# Side-chain substitutions in a minibinder against a response regulator receiver domain

The target was a response regulator receiver domain-containing protein from Chitinophagaceae: MEKILIIDDDQDQLFLLQTILKRNGLLVCTAQSEQEIYATIAREHPKLILMDVLLSGADGRIICRRLKASSYRSIPVIIFSGHPGAQKNYAEFGADDFLPKPFREKTLLKKLSRFVQVDKGEVAG

The starting design was an 88-residue minibinder: MEEFVRRLRRELRERGLPAHIRESEDGENYAVIVPLPKGRKMMLIFDNDGEADVYVLTNSGYEFIEELSVFSVEEIVKYVLEKYEKYR

Modelled complex:
Amino acid sequence: MEKILIIDDDQDQLFLLQTILKRNGLLVCTAQSEQEIYATIAREHPKLILMDVLLSGADGRIICRRLKASSYRSIPVIIFSGHPGAQKNYAEFGADDFLPKPFREKTLLKKLSRFVQVDKGEVAG
Amino acid sequence: MEEFVRRLRRELRERGLPAHIRESEDGENYAVIVPLPKGRKMMLIFDNDGEADVYVLTNSGYEFIEELSVFSVEEIVKYVLEKYEKYR
């Protein structure tokens, strides 16, 4: 099963994403700060990163830019946000896609399917 | 959909269920969050196509309940009240 790294410090959002991903046959690992991200990638080897823009005094878009300038540049990054303007500029930071919050489960799964295998039996509806 | 969720919130508030609305930046989705008994919450995420995902938040996290389609404000109010009674 493919592993998704979720980078978000909002516990309710983490629970929602974990619920969606697990019921669709995906493994989940999490990080809540930039300091945790690199160690987690090295340990868990995620296939894709879901990155929130608003992270405890940090901007996930800036973190994405750093990841894309690093040896982890090949890992797809989807930025998700309710932050004004993020939809207009996510690609400038190297992100591979964007997901506005709130979002439907089917929308998240469609975006993930561009990069990882998802259980189509329930998602295709 | 914006007018729909605002009317839904008003109708729920008249029934004693204060709800919160969150709107996506692109205007395509709206979350309506409604209190349930014993500290639980229901979250309904609507899109502009008239479909919604329904979740219930508990101590152990979100539980997916079902996908809804083709509804009116009245139908959703009735749905919420039925779930409220179920979780009493």
């Amino acid at each position: 099963m493919e592993k998704i790294l979720i980078i978000d410090d909002d516990q309710d959002q983490l629970f929602l994403l974990q619920t969606i991903l697990k019921r669709n046959g995906l493994l989940v690992c999490t990080a809540q700060s930039e300091q945790e991200i690199y160690a987690t990638i090295a340990r868990e080897h995620p296939k894709l990163i879901l990155m929130d823009v608003l992270l405890s005094g940090a901007d996930g878009r800036i973190i994405c830019r750093r990841l894309k300038a690093s040896s982890y540049r090949s890992i797809p990054v989807i930025i998700f946000s309710g932050h004004p303007g993020a939809q207009k500029n996510y690609a400038e930071f190297g992100a591979d896609d964007f997901l506005p919050k709130p979002f439907r489960e089917k929308t998240l799964l469609k975006k993930l399917s561009r990069f990882v295998q998802v259980d189509k039996g329930e998602v295709a509806g | 959909m914006e007018e729909f969720v605002r009317r839904l919130r008003r109708e729920l508030r008249e029934r004693g269920l204060p709800a919160h609305i969150r709107e996506s930046e692109d205007g395509e989705n709206y979350a309506v969050i409604v209190p349930l008994p014993k500290g639980r919450k229901m979250m309904l995420i609507f899109d502009n196509d008239g479909e919604a995902d329904v979740y219930v938040l508990t101590n152990s996290g979100y539980e997916f309940i079902e996908e809804l389609s083709v509804f009116s404000v009245e139908e959703i109010v009735k749905y919420v009240l039925e779930k409220y009674e179920k979780y009493r």

The binder's β-strands and loops faced a site with varied chemistry. One target helix presented Asp12, Phe15, Leu16, Thr19, Ile20 and Arg23. Nearby lay a loop containing Pro84 and Gly85, and a stretch from Pro100 to Lys106 that included the charged Arg104 and Glu105.

All structures and outcomes here were computed, and none was measured in an assay. Each trial made substitutions in the best binder so far, called the reference, and was compared with it.

## Trial 1: Tyr30Trp and Asp47Gln

Predicted binding was greatly reduced, and the model could not place the binder reliably. Tyr30 had only grazed target Pro102, but Asp47, on strand 3, had formed salt bridges with target Arg104 and Lys106. Neutral glutamine cannot replace that charge, a plausible cause of the decline.

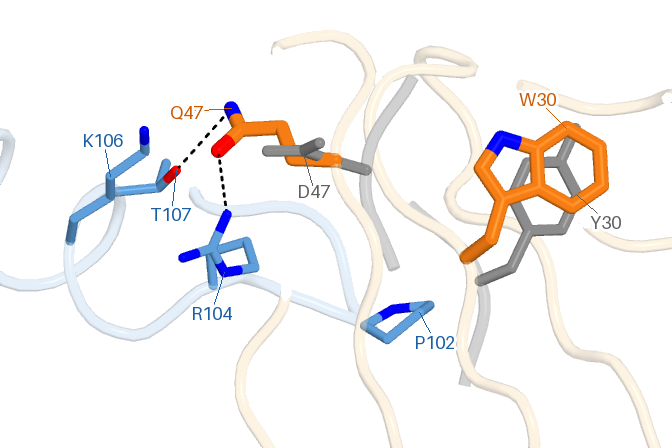
Asp47Gln and Tyr30Trp near target Pro102, Arg104 and Lys106, with old side chains gray, new ones orange and target residues blue. Each close-up shows one of several predicted models, with close polar atoms joined by dashes; only those that persist from model to model count as bonds in the text.

## Trial 2: Glu25Arg and Ala52Asp

The modelled interface deteriorated sharply, leaving no dependable pose. Glu25, in a loop, had packed against target Pro84 and hydrogen-bonded to the Gly85 backbone, a role arginine may fill poorly. Ala52, at the fringe of target Arg104, also became charged, so either substitution could have been responsible.

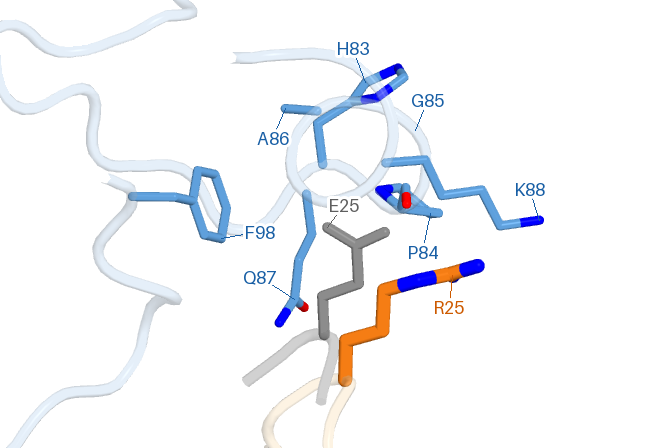
Glu25Arg beside target Pro84 and Gly85.

## Trial 3: Tyr30His and Glu67Gly

By the model, this variant was much less likely to bind, and its placement was uncertain. Glycine removed the salt bridge from Glu67 to target Arg104 and may have loosened strand 5. Tyr30 made little contact, but might have supported the fold.

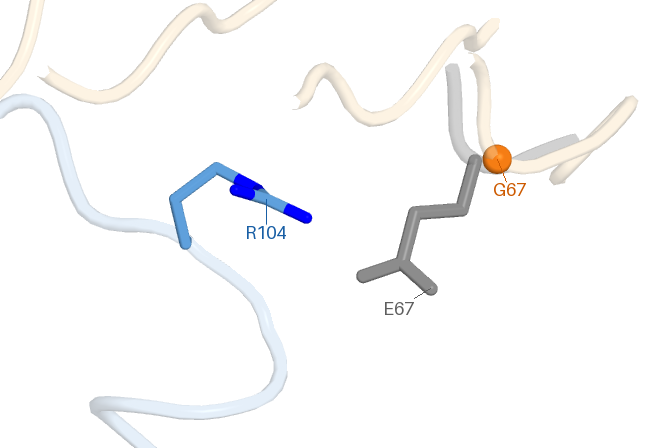
Glu67Gly beside target Arg104.

## Trial 4: Tyr55Phe and Tyr62Lys

Predicted binding fell steeply, with no trustworthy pose. Tyr55 had covered target Leu16 and Ile20 and hydrogen-bonded to Glu105, while Tyr62 had lain against target Asp12, Phe15 and Leu16. Phenylalanine lacks the hydroxyl for that bond, and lysine probably suited the largely hydrophobic patch poorly.

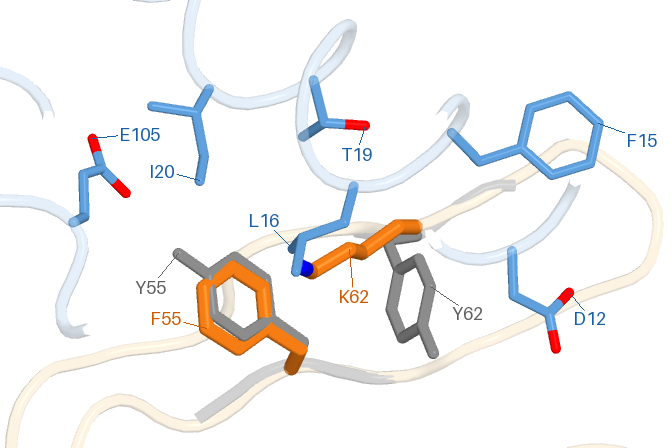
Tyr62Lys and Tyr55Phe, overlaid on the reference pose, near target Phe15, Leu16, Ile20 and Glu105.

## Trial 5: Asp26Asn and Lys41His

The modelled interface improved greatly, and this variant became the reference. Loop residue Asp26 had only brushed target Gln87 and Pro100, whereas Asn26 packed against Pro100, perhaps because a neutral amide is easier to bury. Binder Ile45 also gained contact with target Phe103. Position 41 made no lasting contact with either side chain, though a contribution from it could not be excluded.

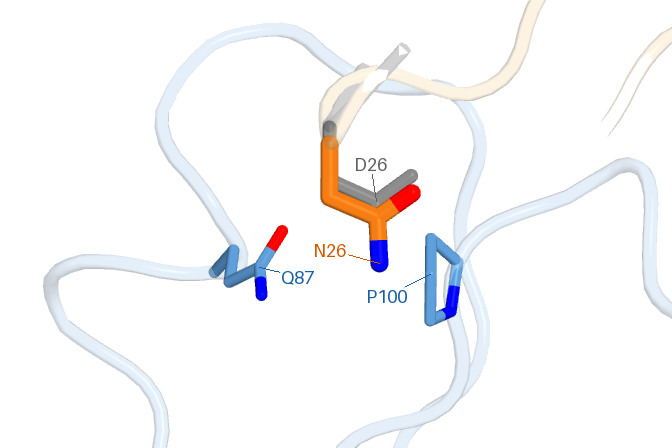
Asp26Asn beside target Gln87 and Pro100.

## Trial 6: Ala52Leu and Asp53Gly

Predicted binding was strongly reduced, and no reliable complex emerged. Asp53, on strand 4, had packed against target Arg104, formed a salt bridge with it and hydrogen-bonded to the Glu105 backbone. Glycine has no side chain for these tasks, and the bulkier Leu52 may have added strain.

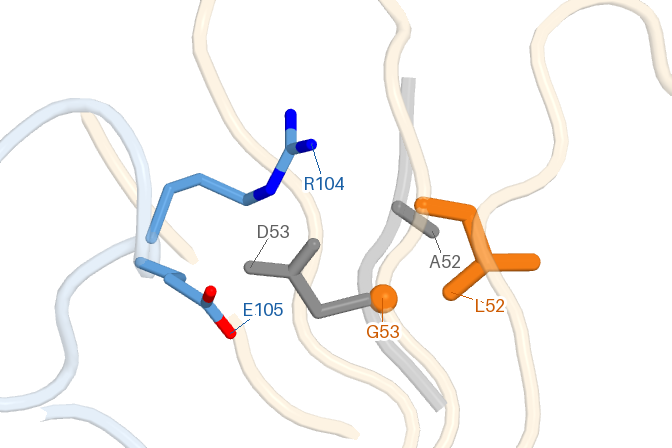
Asp53Gly and Ala52Leu, overlaid on the reference pose, near target Arg104 and Glu105.

## Trial 7: Ile45Leu and Glu51Tyr

The modelled interface deteriorated markedly. Tyr51 made a backbone hydrogen bond to target Arg104, apparently a poor exchange for the salt bridges of Glu51 to Arg104 and Lys106. Leu45 merely skimmed target Phe103, where isoleucine had packed, and binder Met43 lost its contact with target Leu16.

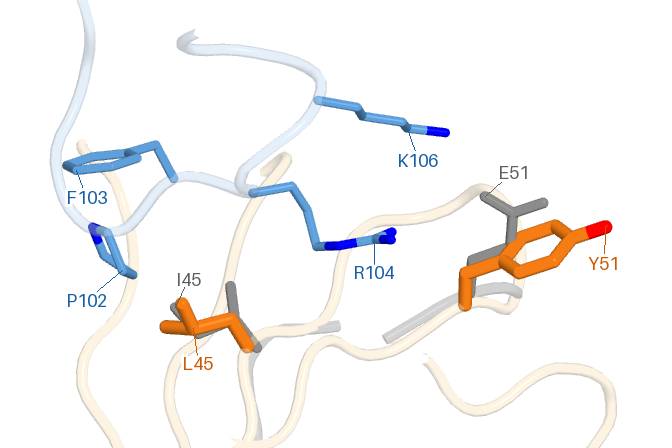
Ile45Leu and Glu51Tyr near target Phe103, Arg104 and Lys106.

## Trial 8: Tyr62Trp and Glu67Arg

The model judged binding far less likely and settled on no convincing pose. Arg67 put a positive charge where glutamate had paired with target Arg104, inviting repulsion. Tryptophan may also have fitted the target helix less well than Tyr62.

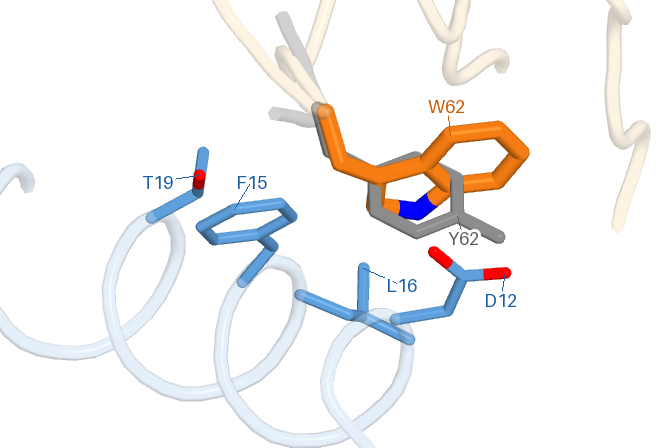
Tyr62Trp, overlaid on the reference pose, near target Asp12, Phe15, Leu16 and Thr19.

## Trial 9: Asn26Phe and Ala31Tyr

Predicted binding dropped heavily, and the binder's position became uncertain. Asn26 had rested against target Pro100, and Ala31, on strand 2, against Pro102. Large aromatic rings may have overfilled these close contacts.

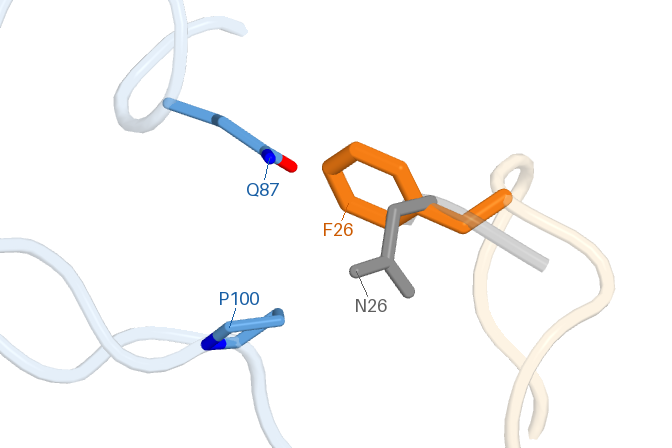
Asn26Phe, overlaid on the reference pose, near target Gln87 and Pro100.

## Trial 10: Gly61Ala and Tyr62Phe

Despite the small chemical changes, the modelled interface deteriorated greatly. Phe62 still packed along the target helix, but the backbone hydrogen bond to Thr19 was gone. Ala61, like glycine, hardly reached target Phe15. Binder Ser24 gained contact with target Pro102, while Ile45 and Tyr55 lost target Phe103 and Ile20 respectively, suggesting that the binder had shifted.

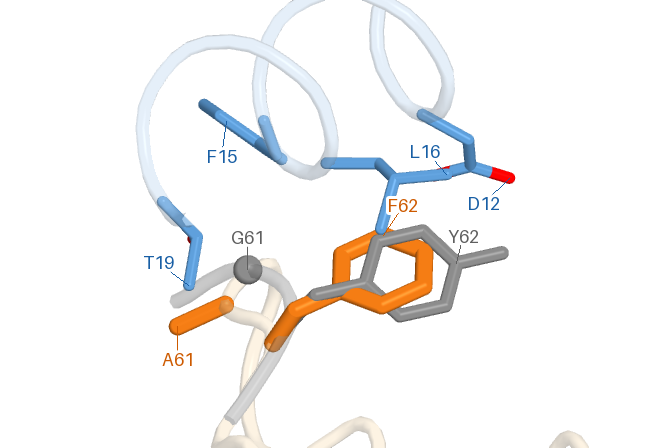
Tyr62Phe and Gly61Ala near target Asp12, Phe15, Leu16 and Thr19.

## Trial 11: Asn29Phe and Phe64Tyr

This variant was far less likely to bind, by the model. Phe29 kept the contact of Asn29 with target Pro102 and added Arg104, while Tyr64 lay against target Arg23 as phenylalanine had. Binder Ile45 lost target Phe103, but the contacts did not readily explain so large a decline.

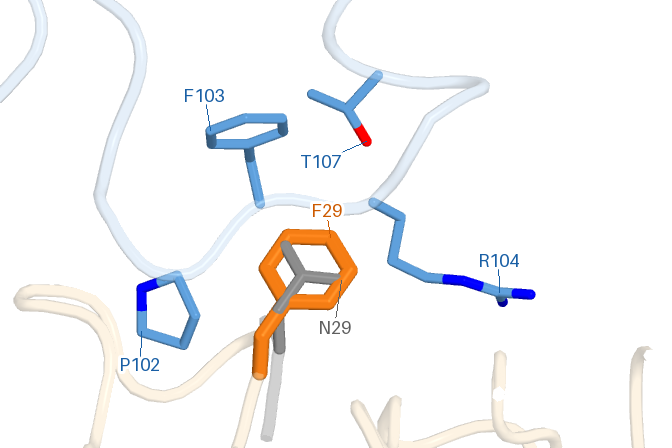
Asn29Phe near target Pro102, Phe103 and Arg104.

## Trial 12: Met43Arg and Leu57Met

Predicted binding was improved, and both substitutions entered the reference. Leu57, on strand 4, had scarcely met target Asp12, whereas the longer, flexible methionine packed against Phe15. That hydrophobic contact may have helped, although Arg43 touched target Leu16 less than Met43 had, and binder Ile45 lost target Phe103.

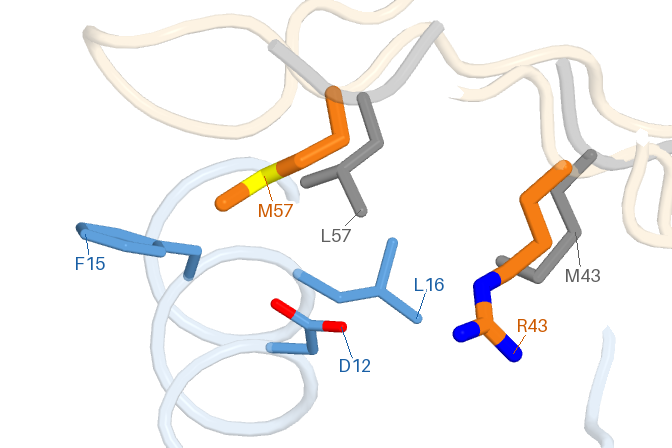
Leu57Met and Met43Arg near target Asp12, Phe15 and Leu16.

## Trial 13: Arg22Tyr and Ile45Val

The modelled interface improved, making this the new reference. Position 22 remained marginal to target Pro102, and Val45 packed against target Arg104 as Ile45 had. The gains appeared elsewhere: binder Arg43 settled against target Leu16, and Tyr62 hydrogen-bonded to target Asp12. The smaller valine may have allowed closer seating, but its effect was not isolated.

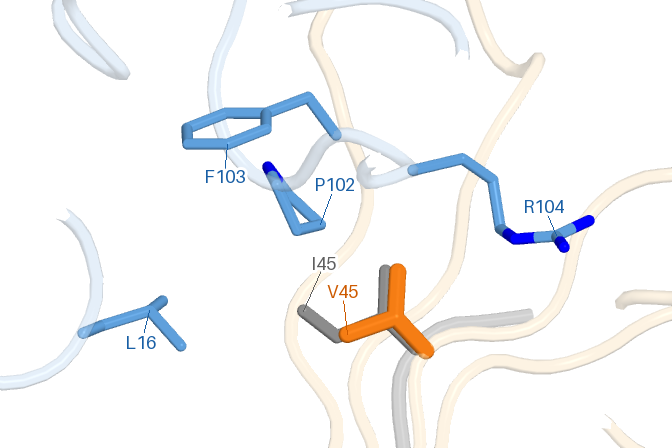
Ile45Val near target Leu16, Pro102, Phe103 and Arg104.

## Trial 14: Arg43Gln and Asp53Glu

Predicted binding was severely reduced, without a credible pose. Glu53 kept the negative charge, but its extra length may have spoiled the fit of aspartate against target Arg104 and the Glu105 backbone. Gln43 also offered less reach than the arginine that had packed against target Leu16.

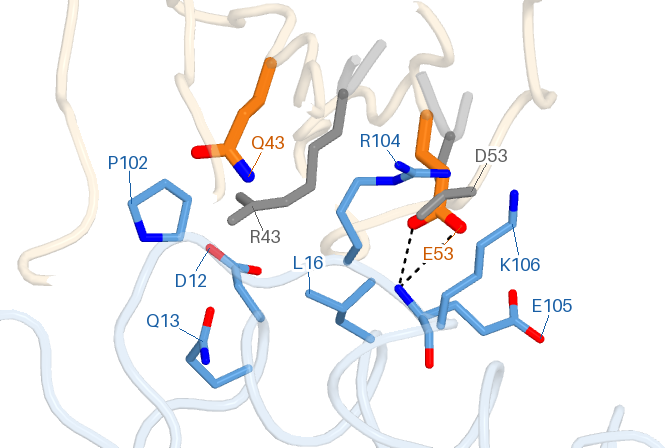
Asp53Glu and Arg43Gln near target Leu16, Arg104 and Glu105.

## Trial 15: Glu23Lys and Phe64Tyr

Predicted binding was essentially unchanged, so the reference stayed. Binder position 23 only grazed target Lys101 and Pro102 with either charge, and Tyr64 preserved the packing against target Arg23. Binder Asp53 came close to the like-charged target Glu105 without an evident net cost. The apparent tolerance of Tyr64 pointed to Asn29Phe as the likelier problem in trial 11.

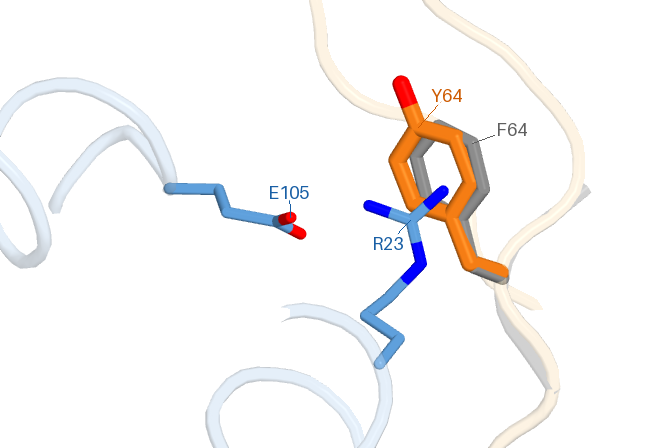
Phe64Tyr near target Arg23 and Glu105.

## Trial 16: Tyr62Leu and Phe64Pro

The modelled interface deteriorated badly. Leu62 still reached target Leu16 and Thr19, but lost Asp12, Phe15 and the hydrogen bonds of Tyr62. Pro64 gave up target Arg23 and may have distorted strand 5. Binder Arg43 also left target Leu16, and new packing by Ser24 and Met57 evidently did not compensate.

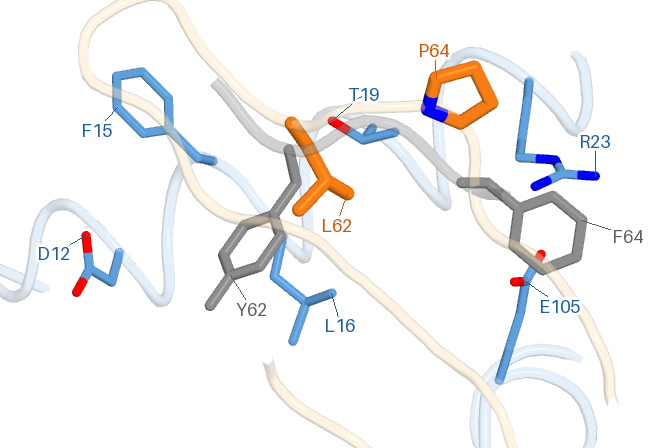
Tyr62Leu and Phe64Pro near target Asp12, Phe15, Leu16, Thr19 and Arg23.

## Trial 17: Glu23Pro and Asp53Tyr

Binding became much less likely by the model, which found no secure placement. Tyrosine put a bulky neutral ring where Asp53 had paired with target Arg104. Glu23 had little target contact, but proline could have disrupted strand 1.

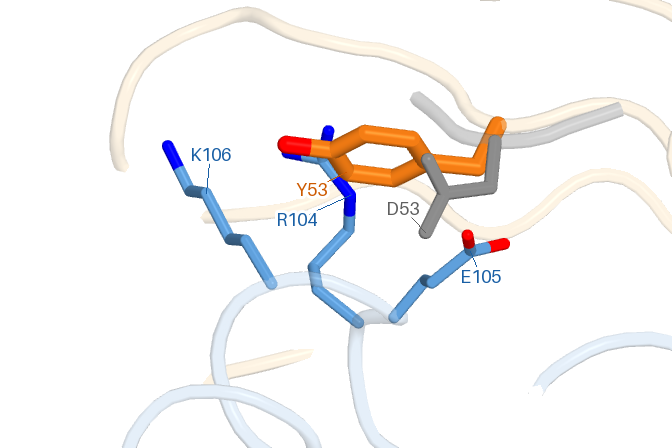
Asp53Tyr, overlaid on the reference pose, near target Arg104, Glu105 and Lys106.

## Trial 18: Glu23Lys and Arg43Met

Predicted binding was reduced. Met43 still packed against target Leu16, but binder Tyr62 lost its hydrogen bond to target Asp12 and its packing against Thr19. Since Lys23 had seemed harmless in trial 15, losing Arg43 was the likelier cause, perhaps through an effect on how Tyr62 sat.

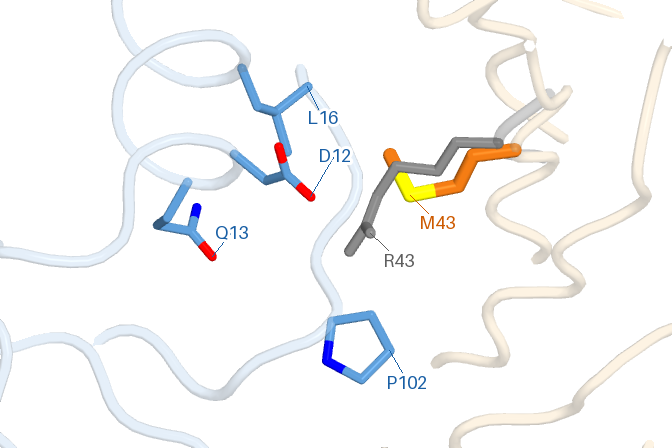
Arg43Met near target Asp12, Gln13, Leu16 and Pro102.

## The final design and what the target wants

The best design came from trial 13 and carried Arg22Tyr, Asp26Asn, Lys41His, Met43Arg, Ile45Val and Leu57Met. Its interface was modelled with confidence, and its predicted binding was greatly improved over the start.

Final sequence: MEEFVRRLRRELRERGLPAHIYESENGENYAVIVPLPKGRHMRLVFDNDGEADVYVMTNSGYEFIEELSVFSVEEIVKYVLEKYEKYR

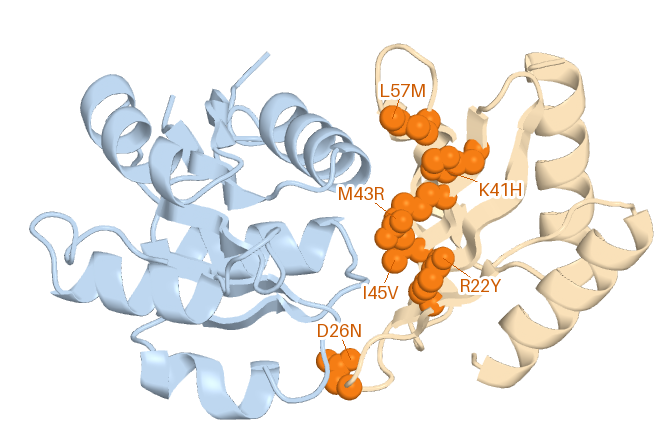
The whole final complex, with the target pale blue, the binder pale orange and side chains that differ from the start as orange spheres.

The predictions favored acidic binder residues around target Arg104 and Lys106: Asp47, Glu51, Asp53 and Glu67. Along the target helix, they favored tyrosines at 55 and 62 for packing and hydrogen bonding, Met57 against Phe15, Arg43 against Leu16, and phenylalanine or tyrosine at 64 against target Arg23. Compact side chains suited the remaining surface, with binder Asn29 and Ala31 against target Pro102 and Val45 against Arg104, while Glu25 held the target's Pro84–Gly85 loop.

Because substitutions came in pairs, these preferences remained inferences. The predictions argued against removing or reversing the acidic charges, lengthening Asp53, replacing Tyr62 even with another aromatic residue, crowding target Pro100 and Pro102 with large rings, or putting glycine or proline into the contacting strands.